Mutations in a minibinder against NADH-quinone oxidoreductase subunit E

The target is NADH-quinone oxidoreductase subunit E from Lachnospiraceae.

Target sequence: MDNAILQELYDYYKEDHSLSQSELIIAMLTRIQETVGYVSKDVQEEVARLAGVNRGYVAAIIKNLPHLHAQAFRHEIRVCISDRCKARGGSDLLKKLQKLLKIKPGQVTKDGVFLLNTEYCMHNCMHGPNIKIDGRIYENVQISQLPQLLEKLRH

Starting binder sequence: GVEALADRLEETVEEWEENVARYRNGDEAAYEKAKENADEVVKLYHEIRERSGFNPPGAFNLQLEESDGPEDLIGAYQYVVDQALKYVREYRQ

Backbone model:
Amino acid sequence: MDNAILQELYDYYKEDHSLSQSELIIAMLTRIQETVGYVSKDVQEEVARLAGVNRGYVAAIIKNLPHLHAQAFRHEIRVCISDRCKARGGSDLLKKLQKLLKIKPGQVTKDGVFLLNTEYCMHNCMHGPNIKIDGRIYENVQISQLPQLLEKLRH
Amino acid sequence: GVEALADRLEETVEEWEENVARYRNGDEAAYEKAKENADEVVKLYHEIRERSGFNPPGAFNLQLEESDGPEDLIGAYQYVVDQALKYVREYRQ
Repeated sequence: MDNAILQELYDYYKEDHSLSQSELIIAMLTRIQETVGYVSKDVQEEVARLAGVNRGYVAAIIKNLPHLHAQAFRHEIRVCISDRCKARGGSDLLKKLQKLLKIKPGQVTKDGVFLLNTEYCMHNCMHGPNIKIDGRIYENVQISQLPQLLEKLRH
Repeated sequence: GVEALADRLEETVEEWEENVARYRNGDEAAYEKAKENADEVVKLYHEIRERSGFNPPGAFNLQLEESDGPEDLIGAYQYVVDQALKYVREYRQ
């Protein structure tokens, strides 16, 4: 999406005086997400410039809103990192996923298939450790299950 | 209780604002204190959510992430802090 289109989008939302600065940015990012499928770093920088914020502010919005993504991917895996899930093995689950996928949370695998993320409390702590794959919660996940699960999702 | 956690969250945000201002006035040590404040705000936010069960539309998994430089990271903190305060105000209504 080029800068002329981003300027038009900004001008459009800026006319709605009921929007706070963050709400204006969210509206732009949501439209970009719907149109392009992700919000690249270059687009984040231009949105930040237009809105008069640092790119870090825009990146934080993207990180904290589940419908926004900084890269294209096919599947999102979110690992519960609440204290209760950590106590049930969630930290080890996350470490194993990072090793198998060769990425850190917030990153997409080189083949573009998996986005790895973390999430505080999924409201299922008694059945932990939990992961969420494309919005669906998988409870009591064992590390031994991960290679098979990932292989199925790749194909 | 939950009200005490909300009070502590608001106090921590005030400390964050003070430390960011000190950092921008040349007190480099205040940057690390601002990081600690933002981390605590996120922890308190999630603890309040867990204990209260209050999860309005848009109340999400607030997270901090590393950024390339101090001003980008402070920008990221600003968004997170603003959302945590908004959540507490909504809880108290």

The structures and outcomes described here are all computed predictions, with no experimental measurements behind them.

Trial 1. Mutating Tyr79 to Phe in the binder's third helix leaves the ranking about the same. Either ring rests against target Tyr57, Ala60, Ile61 and Asn64. This patch is largely nonpolar, which suggests that the ring does the work and the hydroxyl is dispensable. The starting design remains the current lead.

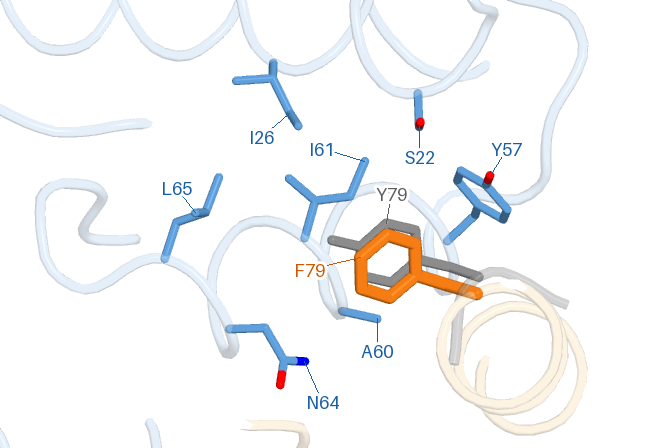
Tyr79 to Phe, with the old side chain in gray, the new one in orange, and target residues including Tyr57, Ala60 and Ile61 in blue. Each close-up shows one of several predicted models, with close polar atoms joined by dashes; only those that persist from model to model count as bonds in the text.

Trial 2. With Asn55 to Tyr and Gly75 to Arg, predicted affinity falls sharply. In the current lead, loop residue Asn55 has no lasting contact, while Gly75 in helix 3 grazes target Gly56 and Tyr57. Arginine may not fit where glycine lets two helices approach closely, but the variant cannot be placed reliably enough to tell.

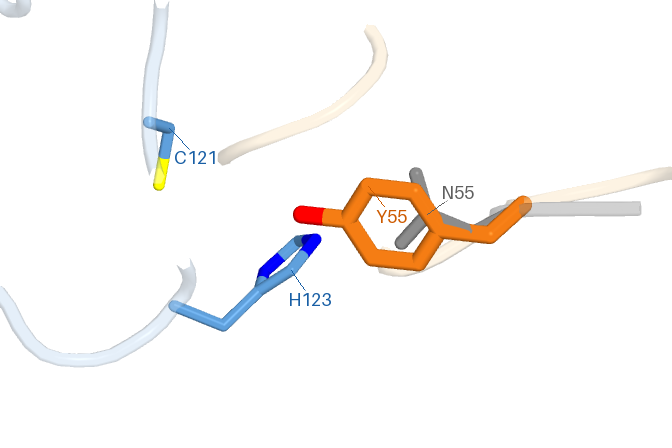
Asn55 to Tyr, overlaid on the current lead's pose near target Cys121 and His123.

Trial 3. His46 to Ser, Asn61 to Arg, Gln63 to Thr and Gln78 to Tyr are together predicted to be tolerated, without displacing the current lead. Binder positions 46, in helix 2, and 61, in the loop, lose faint contacts with target Tyr120. Thr63 stops packing against target Lys63 but keeps the backbone hydrogen bond to target Asn64 and adds a side-chain bond. Tyr78 lies against target Tyr57, as glutamine does. Small gains and losses may cancel.

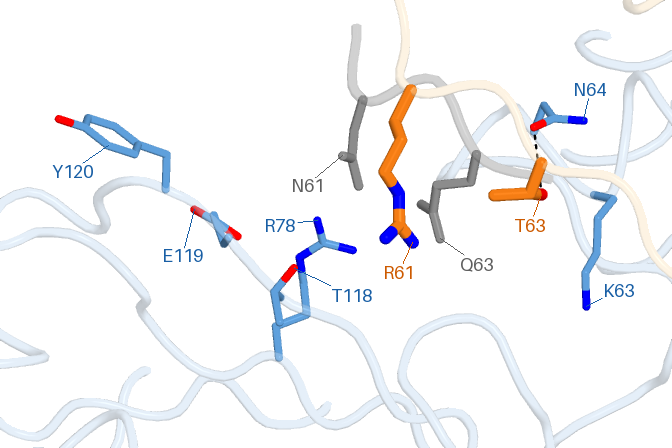
Gln63 to Thr and Asn61 to Arg, with target Lys63, Asn64, Thr118 and Tyr120.

Trial 4. A variant combining Arg49 to Glu, Asn55 to His, Asn61 to Trp and Gly75 to Ile ranks far lower. Of the original binder residues, Arg49 and Asn55 make no persistent contact, and Asn61 and Gly75 only brush the target. The new contacts are unknown because no dependable pose emerges. As in trial 2, crowding at position 75 is plausible, though the bulky tryptophan could also interfere.

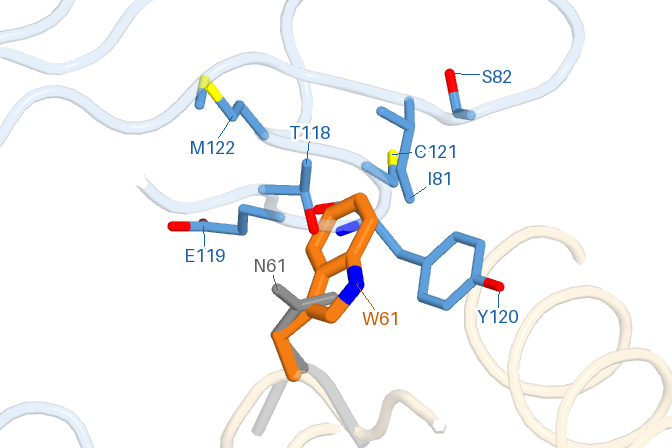
Asn61 to Trp, superimposed on the current lead's pose beside target Thr118, Glu119 and Tyr120.

Trial 5. Gly75 to Ile paired with Tyr79 to Val is strongly disfavored by the calculation, and the binder's placement becomes uncertain. Isoleucine adds bulk beside target Gly56, while valine is probably too short to cover the patch around target Ala60 and Ile61. Both side chains also branch at the beta carbon, which can be costly within a helix.

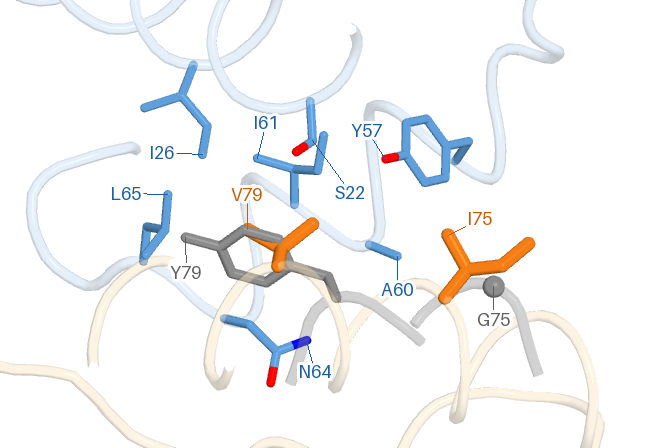
Tyr79 to Val and Gly75 to Ile, with target Tyr57, Ala60, Ile61 and Asn64.

Trial 6. Asn55 to Gln, Phe60 to Thr, Leu62 to Lys and Glu71 to Pro are jointly predicted to be very damaging. Before mutation, binder Phe60 and Leu62 lightly touch target Asn64, and the Glu71 backbone hydrogen-bonds to target Asn54. Afterward, the complex cannot be modelled with confidence. The loop loses hydrophobic side chains, and proline, which lacks an amide hydrogen, may disturb the backbone bond; either could contribute.

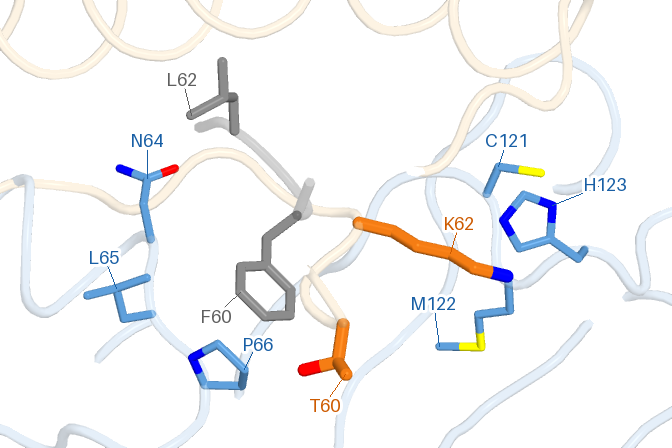
Phe60 to Thr and Leu62 to Lys, overlaid on the current lead's pose near target Asn64, Leu65 and Pro66.

Trial 7. Asp72 to Glu in helix 3 leaves predicted affinity essentially unchanged. Aspartate skims the target from Asn54 to Tyr57, and glutamate skims only Asn54 and Gly56. With the charge preserved and the contacts light, the extra length seems to matter little. Asp72 stays.

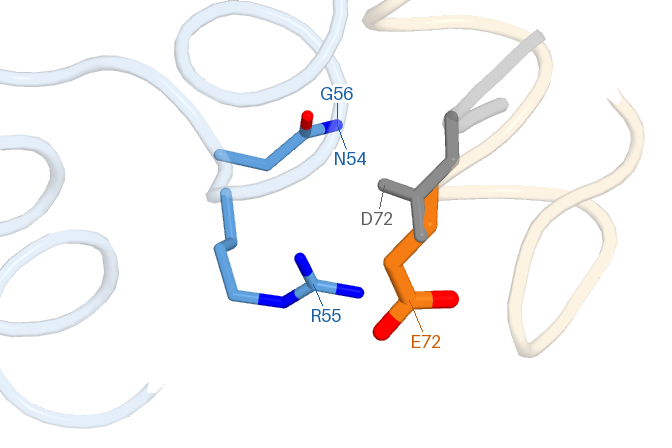
Asp72 to Glu beside target Asn54, Arg55 and Gly56.

Trial 8. Glu36 to Ala with Tyr79 to Phe ranks about level with the current lead and is not adopted. Position 36, in helix 2, has no stable contact with either side chain, and Phe79 again preserves the packing of tyrosine. Binder Phe60 gains a contact with target Ile26, to no evident benefit.

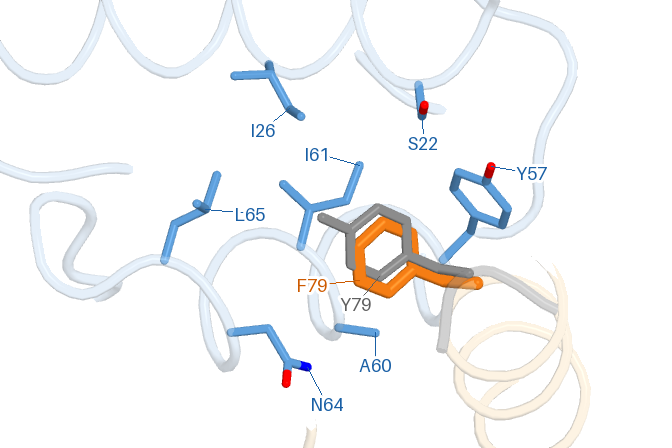
Tyr79 to Phe among target Ile26, Tyr57, Ala60, Ile61 and Asn64.

Trial 9. On mutating Phe60 to Ile in the binder's loop, predicted affinity rises. Phenylalanine only grazes target Asn64 and Pro66, whereas isoleucine settles against Asn64. The smaller, branched side chain apparently fits better at the end of this target helix than a flat ring does. The Ile60 variant becomes the current lead.

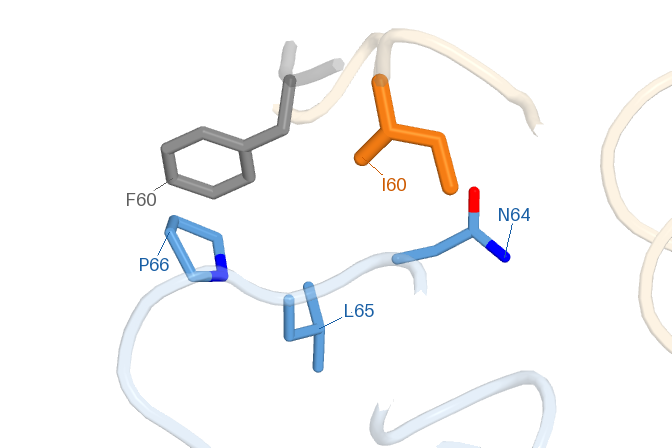
Phe60 to Ile with target Asn64, Leu65 and Pro66.

Trial 10. Glu65 to Pro together with Tyr79 to Phe is predicted to be advantageous, and both are carried forward. Loop position 65 gives up its packing against target Lys63, while Phe79 keeps the ring's contacts. Elsewhere, binder Val42 and Lys43 now meet target Tyr120, and Lys43 forms a salt bridge with target Asp83. Proline restricts the backbone and might hold the loop in a useful shape. However, although Phe79 is neutral in trial 1, Pro65 is not tested alone, so the gain belongs to the pair.

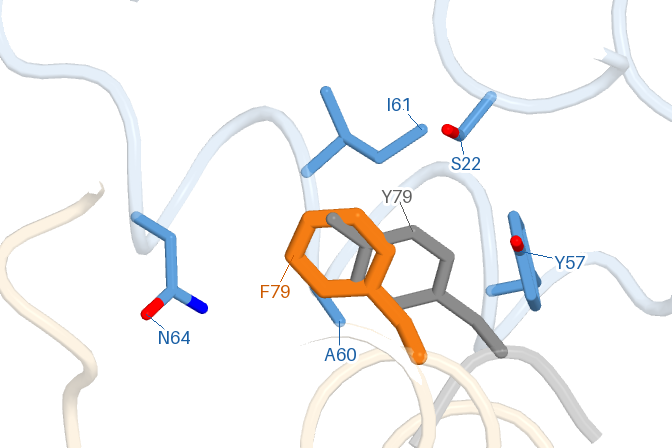
Tyr79 to Phe with target Ser22, Tyr57, Ala60, Ile61 and Asn64.

Trial 11. Glu47 to Ala and Asp82 to Glu make no appreciable difference to the ranking, so the current lead stands. Position 47 in helix 2 has no regular partner before or after. In helix 3, the longer Glu82 packs against and hydrogen-bonds to target Tyr57, which aspartate scarcely reaches. Meanwhile binder Glu66 loses its packing and salt bridge with target Lys63, perhaps offsetting that gain.

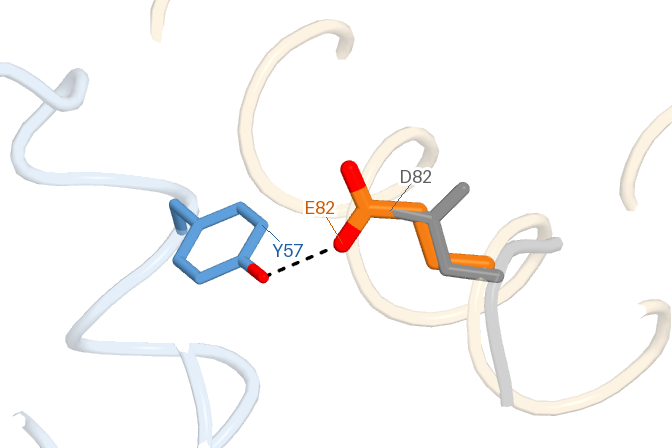
Asp82 to Glu next to target Tyr57.

Trial 12. Gly75 to Met combined with Ala76 to Ser ranks much lower. These helix 3 positions originally make only glancing contacts around target Gly56 and Tyr57; now Met75 presses against target Asn54, and Ser76 against Gly56. Binder Pro65 gains contact with target Ala60, but Lys43 loses target Asp83 and Tyr120, and Gln63 no longer packs against target Asn64. The added bulk may shift the binder, so new local contacts need not mean a better overall fit.

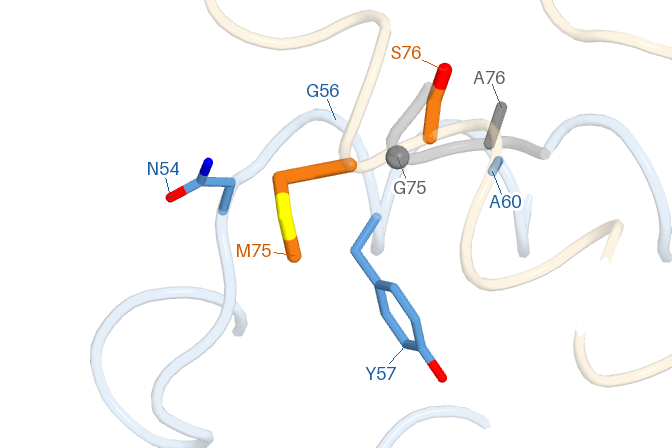
Ala76 to Ser and Gly75 to Met, with target Asn54, Gly56, Tyr57 and Ala60.

Trial 13. Ile60 to Met is disfavored by the calculation. Isoleucine lies against both target Asn64 and Leu65, whereas methionine here retains only Leu65. Binder Val42 and Lys43 also let go of target Tyr120, and the salt bridge to target Asp83 disappears. The more flexible methionine may seat less well in this particular version of the loop.

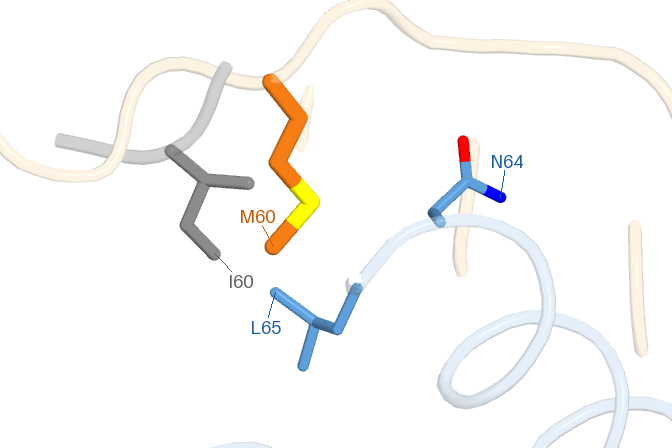
Ile60 to Met beside target Asn64 and Leu65.

Trial 14. Asp72 to Gln and Gly75 to Leu bring a steep fall in predicted affinity, with no trustworthy pose. In the current lead, Asp72 packs against target Arg55 and forms a salt bridge that neutral glutamine cannot reproduce. Leucine again puts bulk where helix 3 passes close to target Gly56. The two effects cannot be separated.

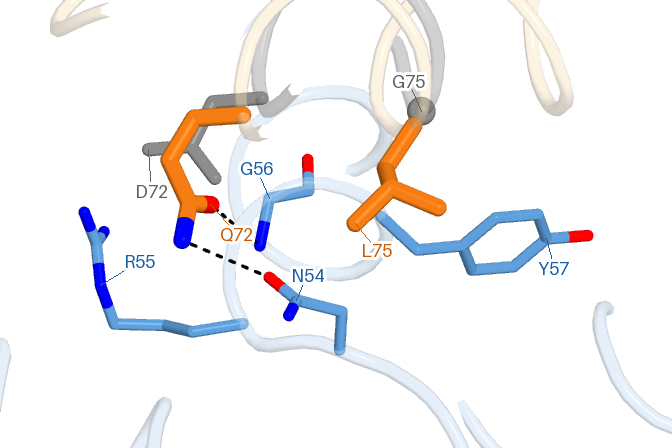
Asp72 to Gln and Gly75 to Leu, with target Asn54, Arg55, Gly56 and Tyr57.

Trial 15. The variant with Glu50 to Asp and Leu64 to Ile ranks lower. In helix 2, Asp50 loses the salt bridge to target Arg84, plausibly because it is shorter. In the loop, Ile64 loses leucine's packing against target Tyr120. Binder Val42 and Lys43 lose their contacts too, although Pro65 gains target Ala60 and Lys63. Even mutations that conserve chemistry alter reach and shape.

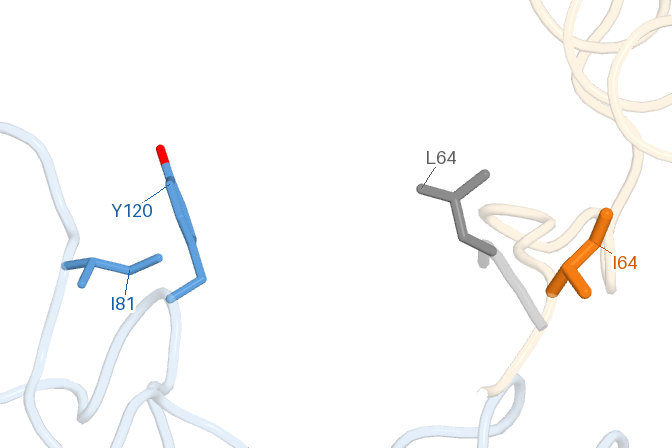
Leu64 to Ile with target Ile81 and Tyr120.

Trial 16. Ile60 to Met, Asn61 to Lys, Leu64 to Ile and Asp82 to Glu together rank higher, and all are kept. Met60 now contacts both target Asn64 and Leu65, and Glu82 again engages target Tyr57. Lys61 gives up asparagine's hydrogen bonds to target Glu119 and Cys121 and just brushes target Asn64; Ile64 leaves target Tyr120 and grazes target Lys63. Binder Val42 and Lys43 also disengage, but Leu62 gains a backbone hydrogen bond to target Asn64, and Pro65 rests on target Ala59 and Ala60. The loop seems to trade the Tyr120 region for a closer fit along the target helix. Since Met60, Ile64 and Glu82 each appear in earlier losing or neutral variants, the benefit probably depends on the combination, and the part played by Lys61 is unresolved.

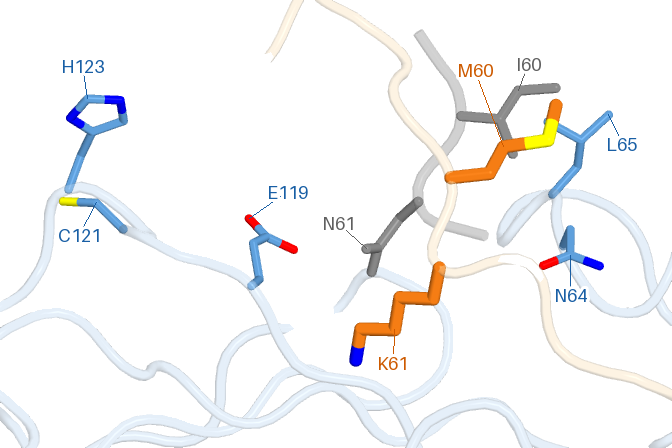
Ile60 to Met and Asn61 to Lys, with target Asn64, Leu65, Glu119 and Cys121.

The trial 16 variant is the best of the series, ranking far above the start with a confidently predicted interface. It differs from the start by carrying Met60, Lys61, Ile64, Pro65, Phe79 and Glu82.

Final binder sequence: GVEALADRLEETVEEWEENVARYRNGDEAAYEKAKENADEVVKLYHEIRERSGFNPPGAMKLQIPESDGPEDLIGAYQFVVEQALKYVREYRQ

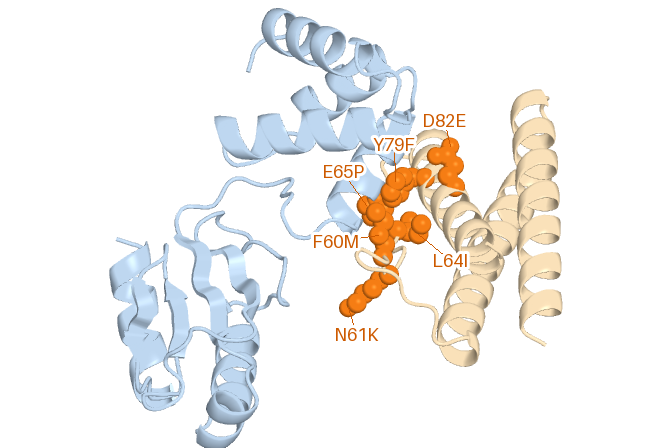
The final complex, with the target in pale blue, the binder in pale orange, and side chains that differ from the start as orange spheres.

The predictions favor a binder that covers the target from Asn54 to Leu65 using helix 3 and the preceding loop. On the helix, they favor an aromatic ring at position 79, either Phe or Tyr, against target Tyr57, Ala60 and Ile61. Binder Gln78 and Glu82 also contact Tyr57, though Tyr78 and Asp82 rank comparably in the variants tried. Small residues, Gly75 and Ala76, suit the close approach to target Gly56. Acidic side chains complement the nearby positive charges, with binder Asp68 pairing with target Lys41 and Arg55, and Asp72 with Arg55.

In the loop, the favored arrangement has an aliphatic side chain at position 60 against target Asn64 and Leu65, Ile or Met depending on the accompanying mutations. The backbones of binder Leu62 and Gln63 hydrogen-bond to target Asn64, and Pro65 covers target Ala59, Ala60 and Lys63. Contacts around target Tyr120 appear dispensable when the loop fits this way.

The main thing to avoid is enlarging binder Gly75: every variant that does so ranks far lower, although each carries other mutations. The predictions also argue, less directly, against removing the ring at 79, neutralizing Asp72, or combining polar residues at 60 and 62 with proline at 71.